# A helical minibinder against a Devosia DUF2147 protein

The target is a DUF2147 domain-containing protein from an unclassified Devosia: MLKAIAWGLVTMLLSMVPEWAKAEEPALAGRWTSADRSSVIEIAGCADMAGALCATVLADKPAAGEPSLAGKLVGVNFAPIRGGWAGQILTGDGSALPATITLPNITQLDLKVCMMAVFCDEISYYRVGG

The starting binder is a 79-residue minibinder: NSSLEEKKRELERKLRMLIDFFLRMMYRQYRKISQQSGLGEEEARELALALMASSFAFRIFARIFRKLMRALEEVEAQQ

Folding the sequences together gives this model.
């Protein structure tokens, strides 16, 4: 009798998973547009790696004569670091460029990409509501 | 002005380094195509350039290149 009651209490406590213990959707996840609205990227979980985020171009307005990147995976393996996320931008030649992402606020994403560690550019994207 | 001349030389060095980086990426793409496709040398070079020019990495390269070129033009305008 007492053992059955004790096991019932333990089972009940284990079934009560506090909402604060569950992982929330990453703040970086979602759709983001460039400042001139010429491209939209989607940031979501990587297909083959839990806990990492990947970036895909959903739509773009390429310059005349340039092919579209729509549907193309362009960023991989973004994982949390102090102050943001670190990952890579794909080059297409079998290599990748180191990149970092920060969110200065909930509606803005700053992507910093460096070539040879010293040639850096920062591109801002803005959250798309829906 | 020796300060402006130093800035000009540094910008020119950075431009040469950046161009060399892009050419190395294009050479790796060319070699990949040549080994996998059986295309002739000229055709493989043309395809490598086209693929690199349509990459996201090239869009970033172009932005950095334009920033450096504008900076060099500004220094030259002060001379």
């Amino acid at each position: 009798m007492l053992k059955a009651i004790a096991w019932g209490l333990v089972t009940m406590l284990l079934s009560m998973v506090p909402e604060w213990a569950k992982a929330e959707e990453p703040a970086l996840a979602g759709r983001w547009t460039s400042a001139d609205r010429s491209s939209v990227i989607e940031i979501a979980g990587c297909a083959d790696m839990a806990g990492a985020l990947c970036a895909t171009v959903l739509a773009d307005k390429p310059a005349a004569g340039e092919p579209s990147l729509a549907g193309k995976l362009v960023g991989v393996n973004f994982a949390p670091i102090r102050g943001g996320w670190a990952g890579q931008i794909l080059t297409g030649d079998g290599s990748a460029l180191p990149a970092t992402i920060t969110l200065p606020n909930i509606t803005q994403l700053d992507l910093k990409v460096c070539m040879m560690a010293v040639f850096c550019d920062e591109i801002s994207y803005y959250r798309v509501g829906g | 002005n020796s300060s402006l001349e130093e800035k000009k030389r540094e910008l020119e060095r950075k431009l040469r380094m950046l161009i060399d980086f892009f050419l190395r990426m294009m050479y790796r793409q060319y070699r990949k195509i040549s080994q996998q496709s059986g295309l002739g040398e000229e055709e493989a070079r043309e395809l490598a350039l086209a693929l690199m020019a349509s990459s996201f990495a090239f869009r970033i390269f172009a932005r950095i290149f334009r920033k450096l070129m504008r900076a060099l033009e500004e220094v030259e305008a002060q001379q």

The site is a largely hydrophobic stretch of target strands, including V74, I89, L97, L111, V113, M115 and F119. Around it lie acidic D60 and D121 and the loop from T91 to S95, which carries D93. The binder meets it mainly with helices 1 and 3. All structures and binding effects here are computed predictions, and none has been measured.

## The hydrophobic center and its charged rim

Round 1 tries F21W in helix 1, where the phenylalanine rests against target L97, M115 and M116. The predicted call is no change in binding. Tryptophan touches the same residues, so there seems to be room for a larger ring but no reward for it. F21 stays.

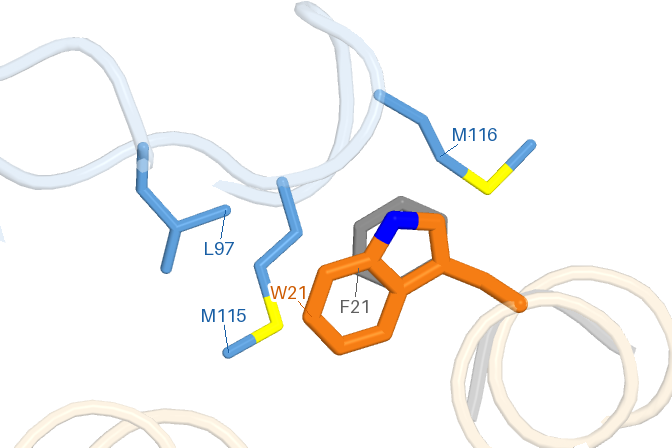
F21W beside target L97, M115 and M116, with the old side chain gray, the new one orange and the target's residues blue. Only one of the repeated predictions is pictured each time, with dashes for its possible hydrogen bonds; the text goes by what most predictions agree on, which may be fewer bonds.

Round 2 makes A57N in helix 3, replacing a methyl group that sits against target T91. The substitution sharply lowers predicted affinity. The complex no longer has a reliable pose, and my inference is that the space is too tight for a larger side chain. Alanine remains.

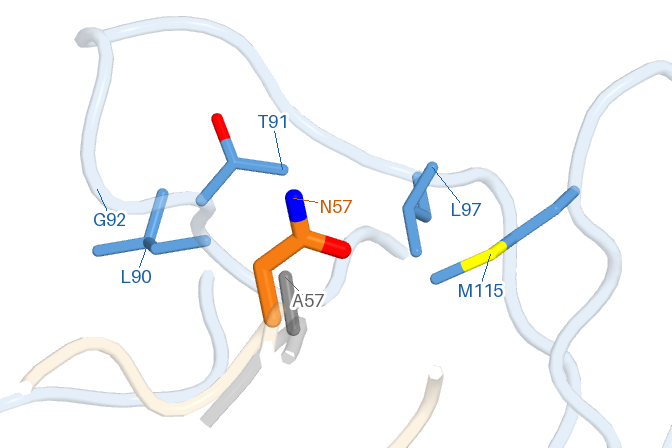
A57N with target L90, T91, G92, L97 and M115.

Round 3 is R59S+L68M. Binder R59 forms a salt bridge with target D60, and L68 leans on target F119. Afterward, the binder is expected to hold on about as tightly as the starting design. M68 still reaches F119, while S59 has no lasting contact. The bridge looks dispensable here, although the methionine could be masking a cost. Neither substitution is kept.

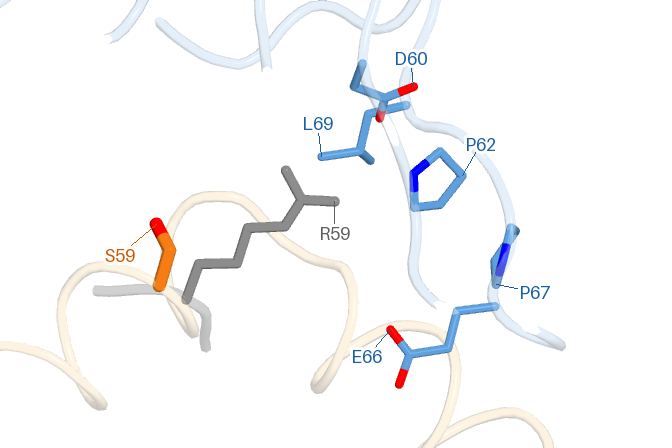
R59S with target D60, P62, E66, P67 and L69.

Round 4 combines K14V+R28Q+R63Y. Binder K14 lies against target F119, R28 pairs with D93, and R63 pairs with D121 while touching I123. With these, the modeled binder grips the target far worse and has no convincing placement. Removing positive charges that face the target's aspartates is a plausible cause, but the substitutions cannot be separated. All are dropped.

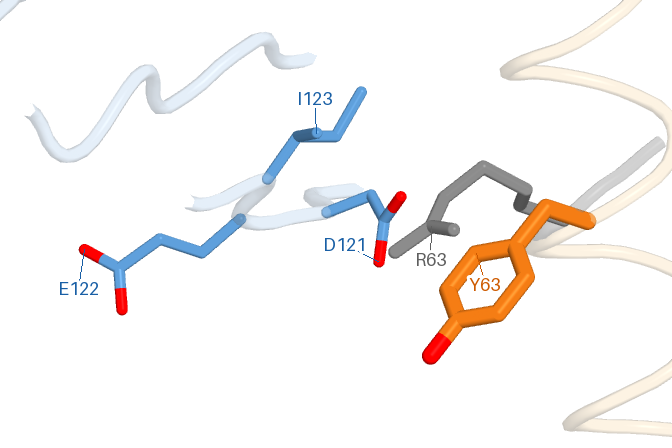
R63Y near target D121, E122 and I123, with the variant laid onto the earlier design's pose.

## The D93 loop and the face of helix 3

Round 5 tests M25I in helix 1, where methionine packs against target T91 and D93. The modeled complex suggests tighter binding, and this becomes the best design so far. Isoleucine has the same partners, so the contacts alone do not explain the gain. A shorter, less flexible side chain may fit the loop at a lower entropic cost.

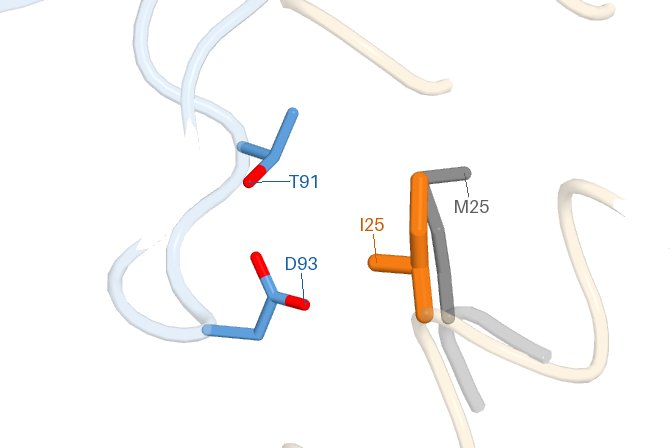
M25I against target T91 and D93.

Round 6 tries R59N. In the best design so far, this arginine both pairs with target D60 and lies against L69. The substitution probably impairs binding, according to the prediction. N59 makes no persistent contact, and binder F56 also loses its hold on L69. Since serine was tolerated in round 3, in a different background, the lost packing around L69 may matter more than the bridge alone. R59 stays.

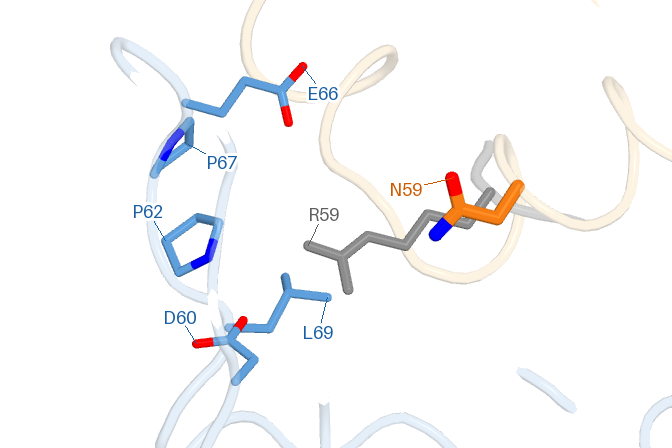
R59N with target D60, P62, E66, P67 and L69.

Round 7 pairs I25F+I60M. Binder I25 touches target T91 and D93, and I60 sits on V113 and M115. The computed call is a large loss, with no trustworthy pose. Both replacements are hydrophobic, so I suspect shape: either the rigid ring or the longer methionine could crowd the interface. The pair is discarded.

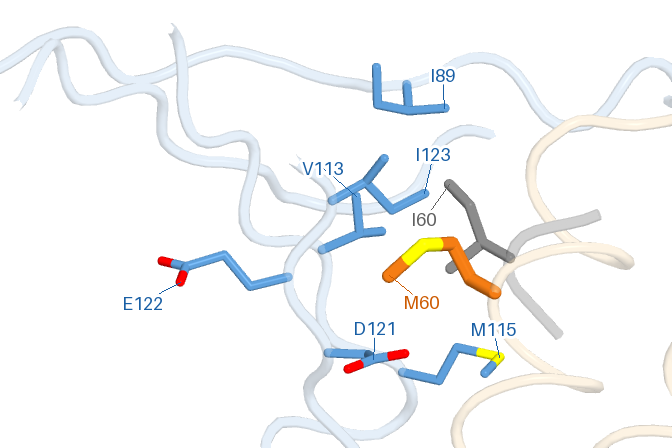
I60M among target I89, V113, M115, D121 and I123.

Round 8 makes K14V+A57V, altering the binder's contacts with target F119 and T91, respectively. Together they lower predicted affinity steeply, and the binder's position becomes uncertain. Valine, like asparagine, may be too large at position 57. However, K14V also appeared in round 4 and could contribute, perhaps because valine favors helices less than lysine does. Neither is carried forward.

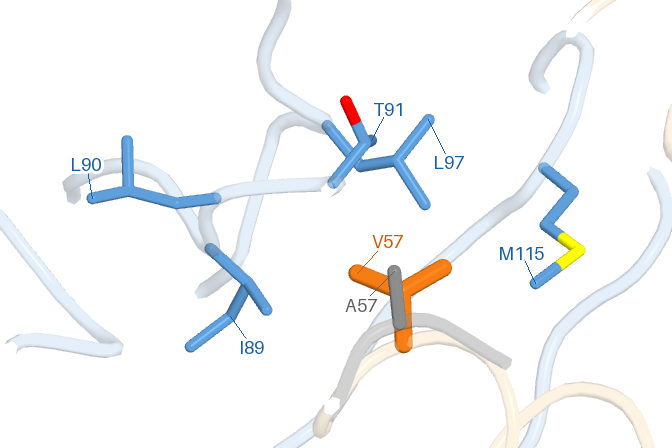
A57V with target I89, L90, T91, L97 and M115.

Round 9 is I25E+R28M+F61M. Binder I25 rests on target T91 and D93, R28 forms a salt bridge with D93, and F61 covers M115. The variant is predicted to hold on much more loosely than the best design so far and is set aside. There is no dependable pose to inspect. Placing a carboxylate near D93 while removing its positive partner could be repulsive, and losing the ring over M115 may add to the cost.

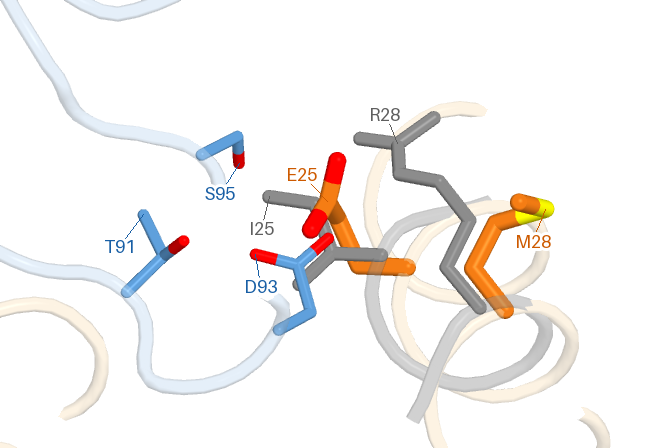
I25E and R28M near target T91, D93 and S95, with the variant laid onto the earlier design's pose.

## The strands from V113 to D121

Round 10 tries K14S+K67R. The binder's K14 lies on target F119, and its K67 pairs with D121. In the model, this binder grips the target better, making it the best design so far. S14 still touches F119, while R67 keeps the salt bridge and adds a hydrogen bond to the backbone of target C120. The guanidinium's extra donors offer a likely explanation, though the serine's share is unknown.

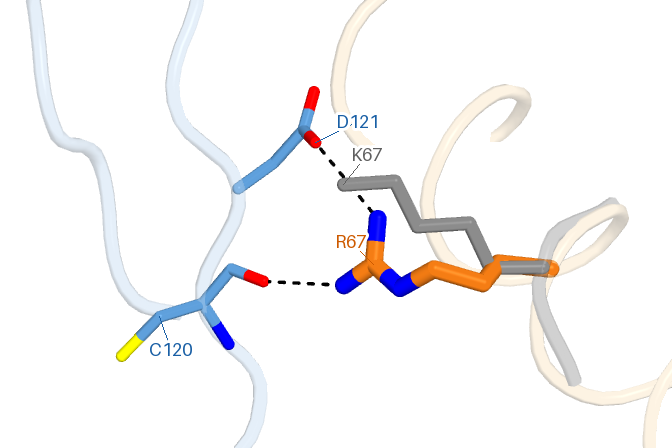
K67R beside target C120 and D121.

Round 11 brings R24G+A53K+I60V. Binder R24 in helix 1 and A53 in helix 2 have no regular target contact, while I60 sits on V113 and M115. The modeled complex points to tighter binding, and all three enter the best design so far. G24 stays clear of the target, K53 just grazes target P67, and V60 keeps the isoleucine's partners. A smaller residue at 60 may let helix 3 settle more comfortably, but nothing isolates that effect.

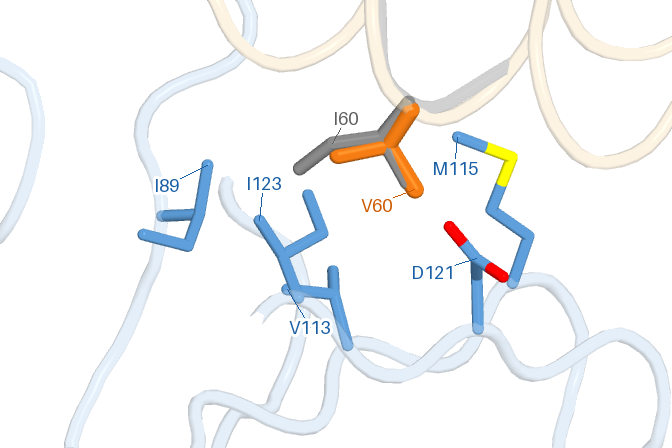
I60V among target I89, V113, M115, D121 and I123.

## The loops at P67 and D93

Round 12 tests R28N+S54A. Binder R28 makes a salt bridge with target D93, and S54, in the loop before helix 3, touches target P67. The pair probably makes no difference to predicted binding and is not kept. N28 packs against D93 and hydrogen-bonds to it, while A54 remains on P67. A neutral donor can apparently stand in for the charge at 28, which weakens the case that losing this bridge alone explains rounds 4 and 9.

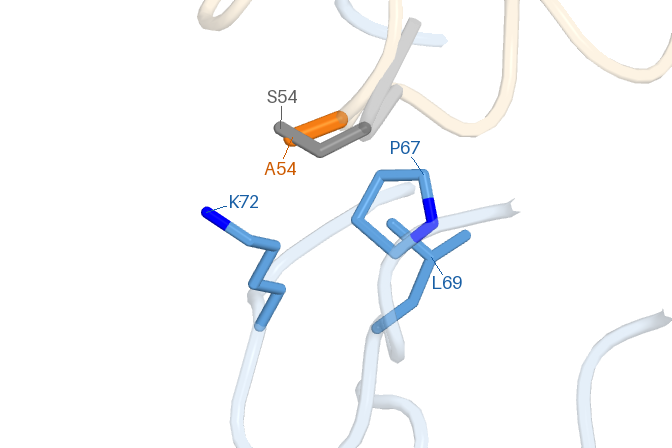
S54A with target P67, L69 and K72.

Round 13 is M26V+S54A+S55T. Binder M26 has no stable target contact, S54 touches P67, and S55 only brushes L69 and T91. The predicted call is a gain, so all three join the best design so far. The new residues behave much like the old ones, and binder M17 actually loses its contact with target M116. The contacts do not account for the improvement, which might come from changes in the binder's own packing or loop shape.

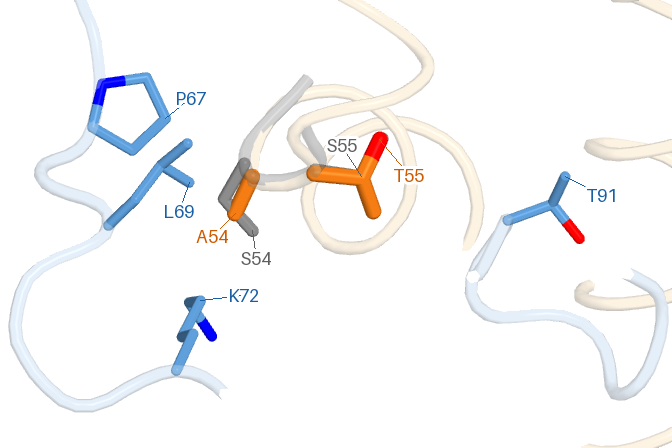
S54A and S55T with target P67, L69, K72 and T91.

Round 14 combines F22H+K32Q+M52V. Binder F22 now packs against target M115, K32 hydrogen-bonds to the backbone of D93, and M52 has no consistent partner on the target. The combination lowers computed affinity and is dropped. Q32 preserves the hydrogen bond and V52 reaches target G92, but H22 loses M115, and binder R63 gives up a hydrogen bond to the backbone of target E122. I suspect the more polar histidine covers M115 poorly, though it is not tested alone.

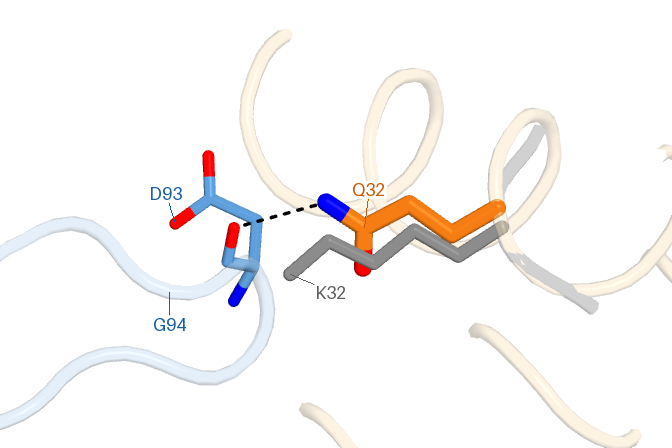
K32Q beside target D93 and G94.

## The binder's tail and the edges of the site

Round 15 makes Q79L at the binder's C terminus, where glutamine does not engage the target. The variant is expected to hold on about as tightly as the best design so far. Leucine finds no partner either, presumably because it is too far from the site. Q79 stays.

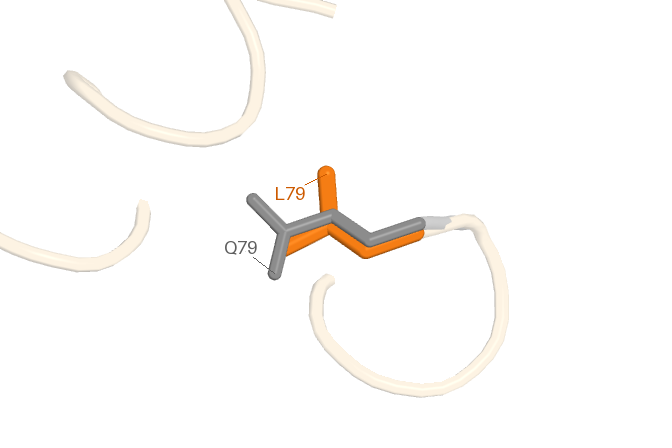
Q79L, with no target residue close enough to be drawn.

Round 16 tries Q29N+F61E+R63H. Binder Q29 hydrogen-bonds to the backbone of target G92, F61 covers M115, and R63 engages D121, I123 and the E122 backbone. With these substitutions the predicted grip is far worse, and no credible pose emerges. Glutamate would put a charge against hydrophobic M115, while the shorter asparagine and histidine might fall short of their partners. Any of these could contribute, and none is kept.

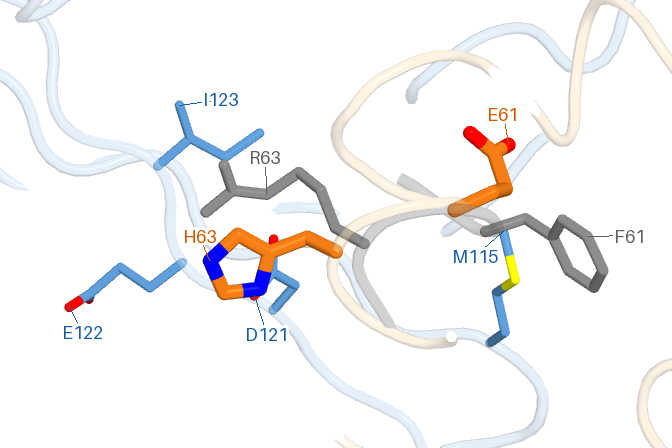
R63H and F61E near target M115, D121, E122 and I123, with the variant laid onto the earlier design's pose.

Round 17 tests K32I, replacing the lysine that donates a hydrogen bond to the backbone of target D93. The modeled complex suggests essentially unchanged binding. Isoleucine cannot make that bond and only skims D93. The bond seems to be worth little, perhaps because water competes for it at the rim. K32 remains.

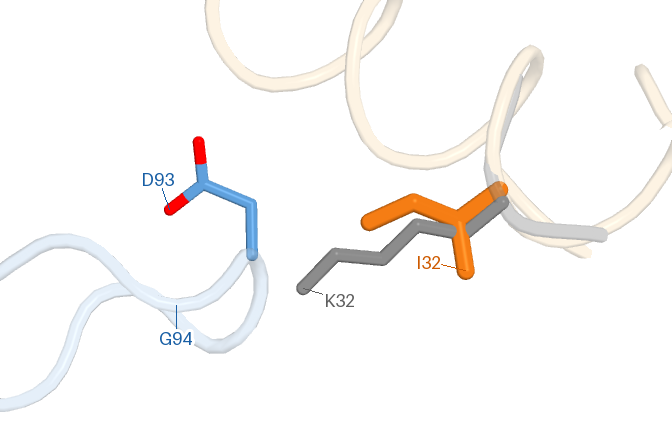
K32I beside target D93 and G94.

Round 18 is L18F+F22L+R59E. Binder L18 packs on target M115 and F119, and F22 on M115. R59 pairs with D60, hydrogen-bonds to the P67 backbone and lies against L69. The set probably impairs binding severely, as the prediction gives no settled pose. Glutamate could repel D60, and exchanging the ring and the leucine could spoil the fit over M115. These substitutions are also discarded.

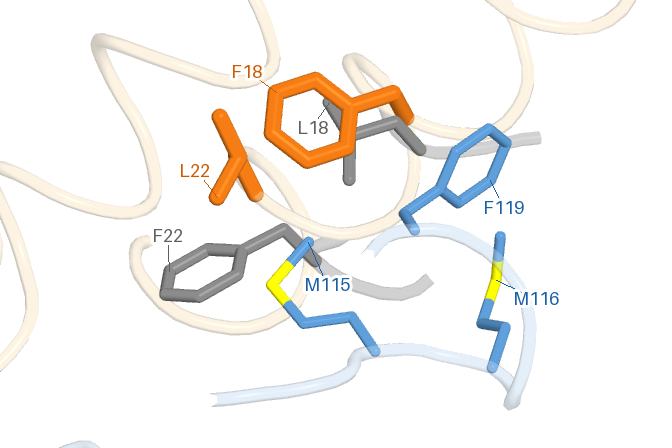
L18F and F22L with target M115, M116 and F119.

## The resulting complex

The best design overall is the one from round 13: NSSLEEKKRELERSLRMLIDFFLGIVYRQYRKISQQSGLGEEEARELALALMKATFAFRVFARIFRRLMRALEEVEAQQ

It carries K14S+R24G+M25I+M26V+A53K+S54A+S55T+I60V+K67R. Its predicted binding is far better than that of the starting design, and its interface is modeled with confidence.

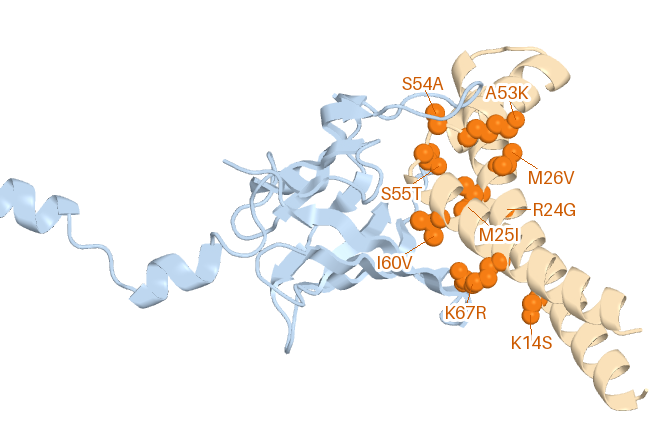
The whole final complex, with the target pale blue, the binder pale orange and the side chains that differ from the start shown as orange spheres.

## What this target wants

The predictions favor a closely fitted hydrophobic center. Binder L18, F21, F22, V60 and F61 surround target M115, while M17, L18, I64 and L68 cover F119. Binder F56, never varied, lies against target L69, V74, I89 and L111. Position 21 accepts either phenylalanine or tryptophan. Elsewhere compact side chains are favored: alanine at 57 and isoleucine at 25 against target T91, and, on less direct evidence, valine at 60.

At the rim, the models favor positive charges and hydrogen-bond donors. Binder R63 and R67 serve target D121 and the neighboring backbone, and R59 links D60 to the P67 and L69 loop. Position 28 appears to accept arginine or asparagine opposite target D93, while positions 32 and 79 tolerate the hydrophobic replacements tried.

The predictions argue against enlarging position 57 or putting asparagine at 59. They also discourage acidic residues facing target D60 or D93, polar residues over M115, and bulkier or longer side chains at 25 and 60, although those warnings rest on substitutions made in combination.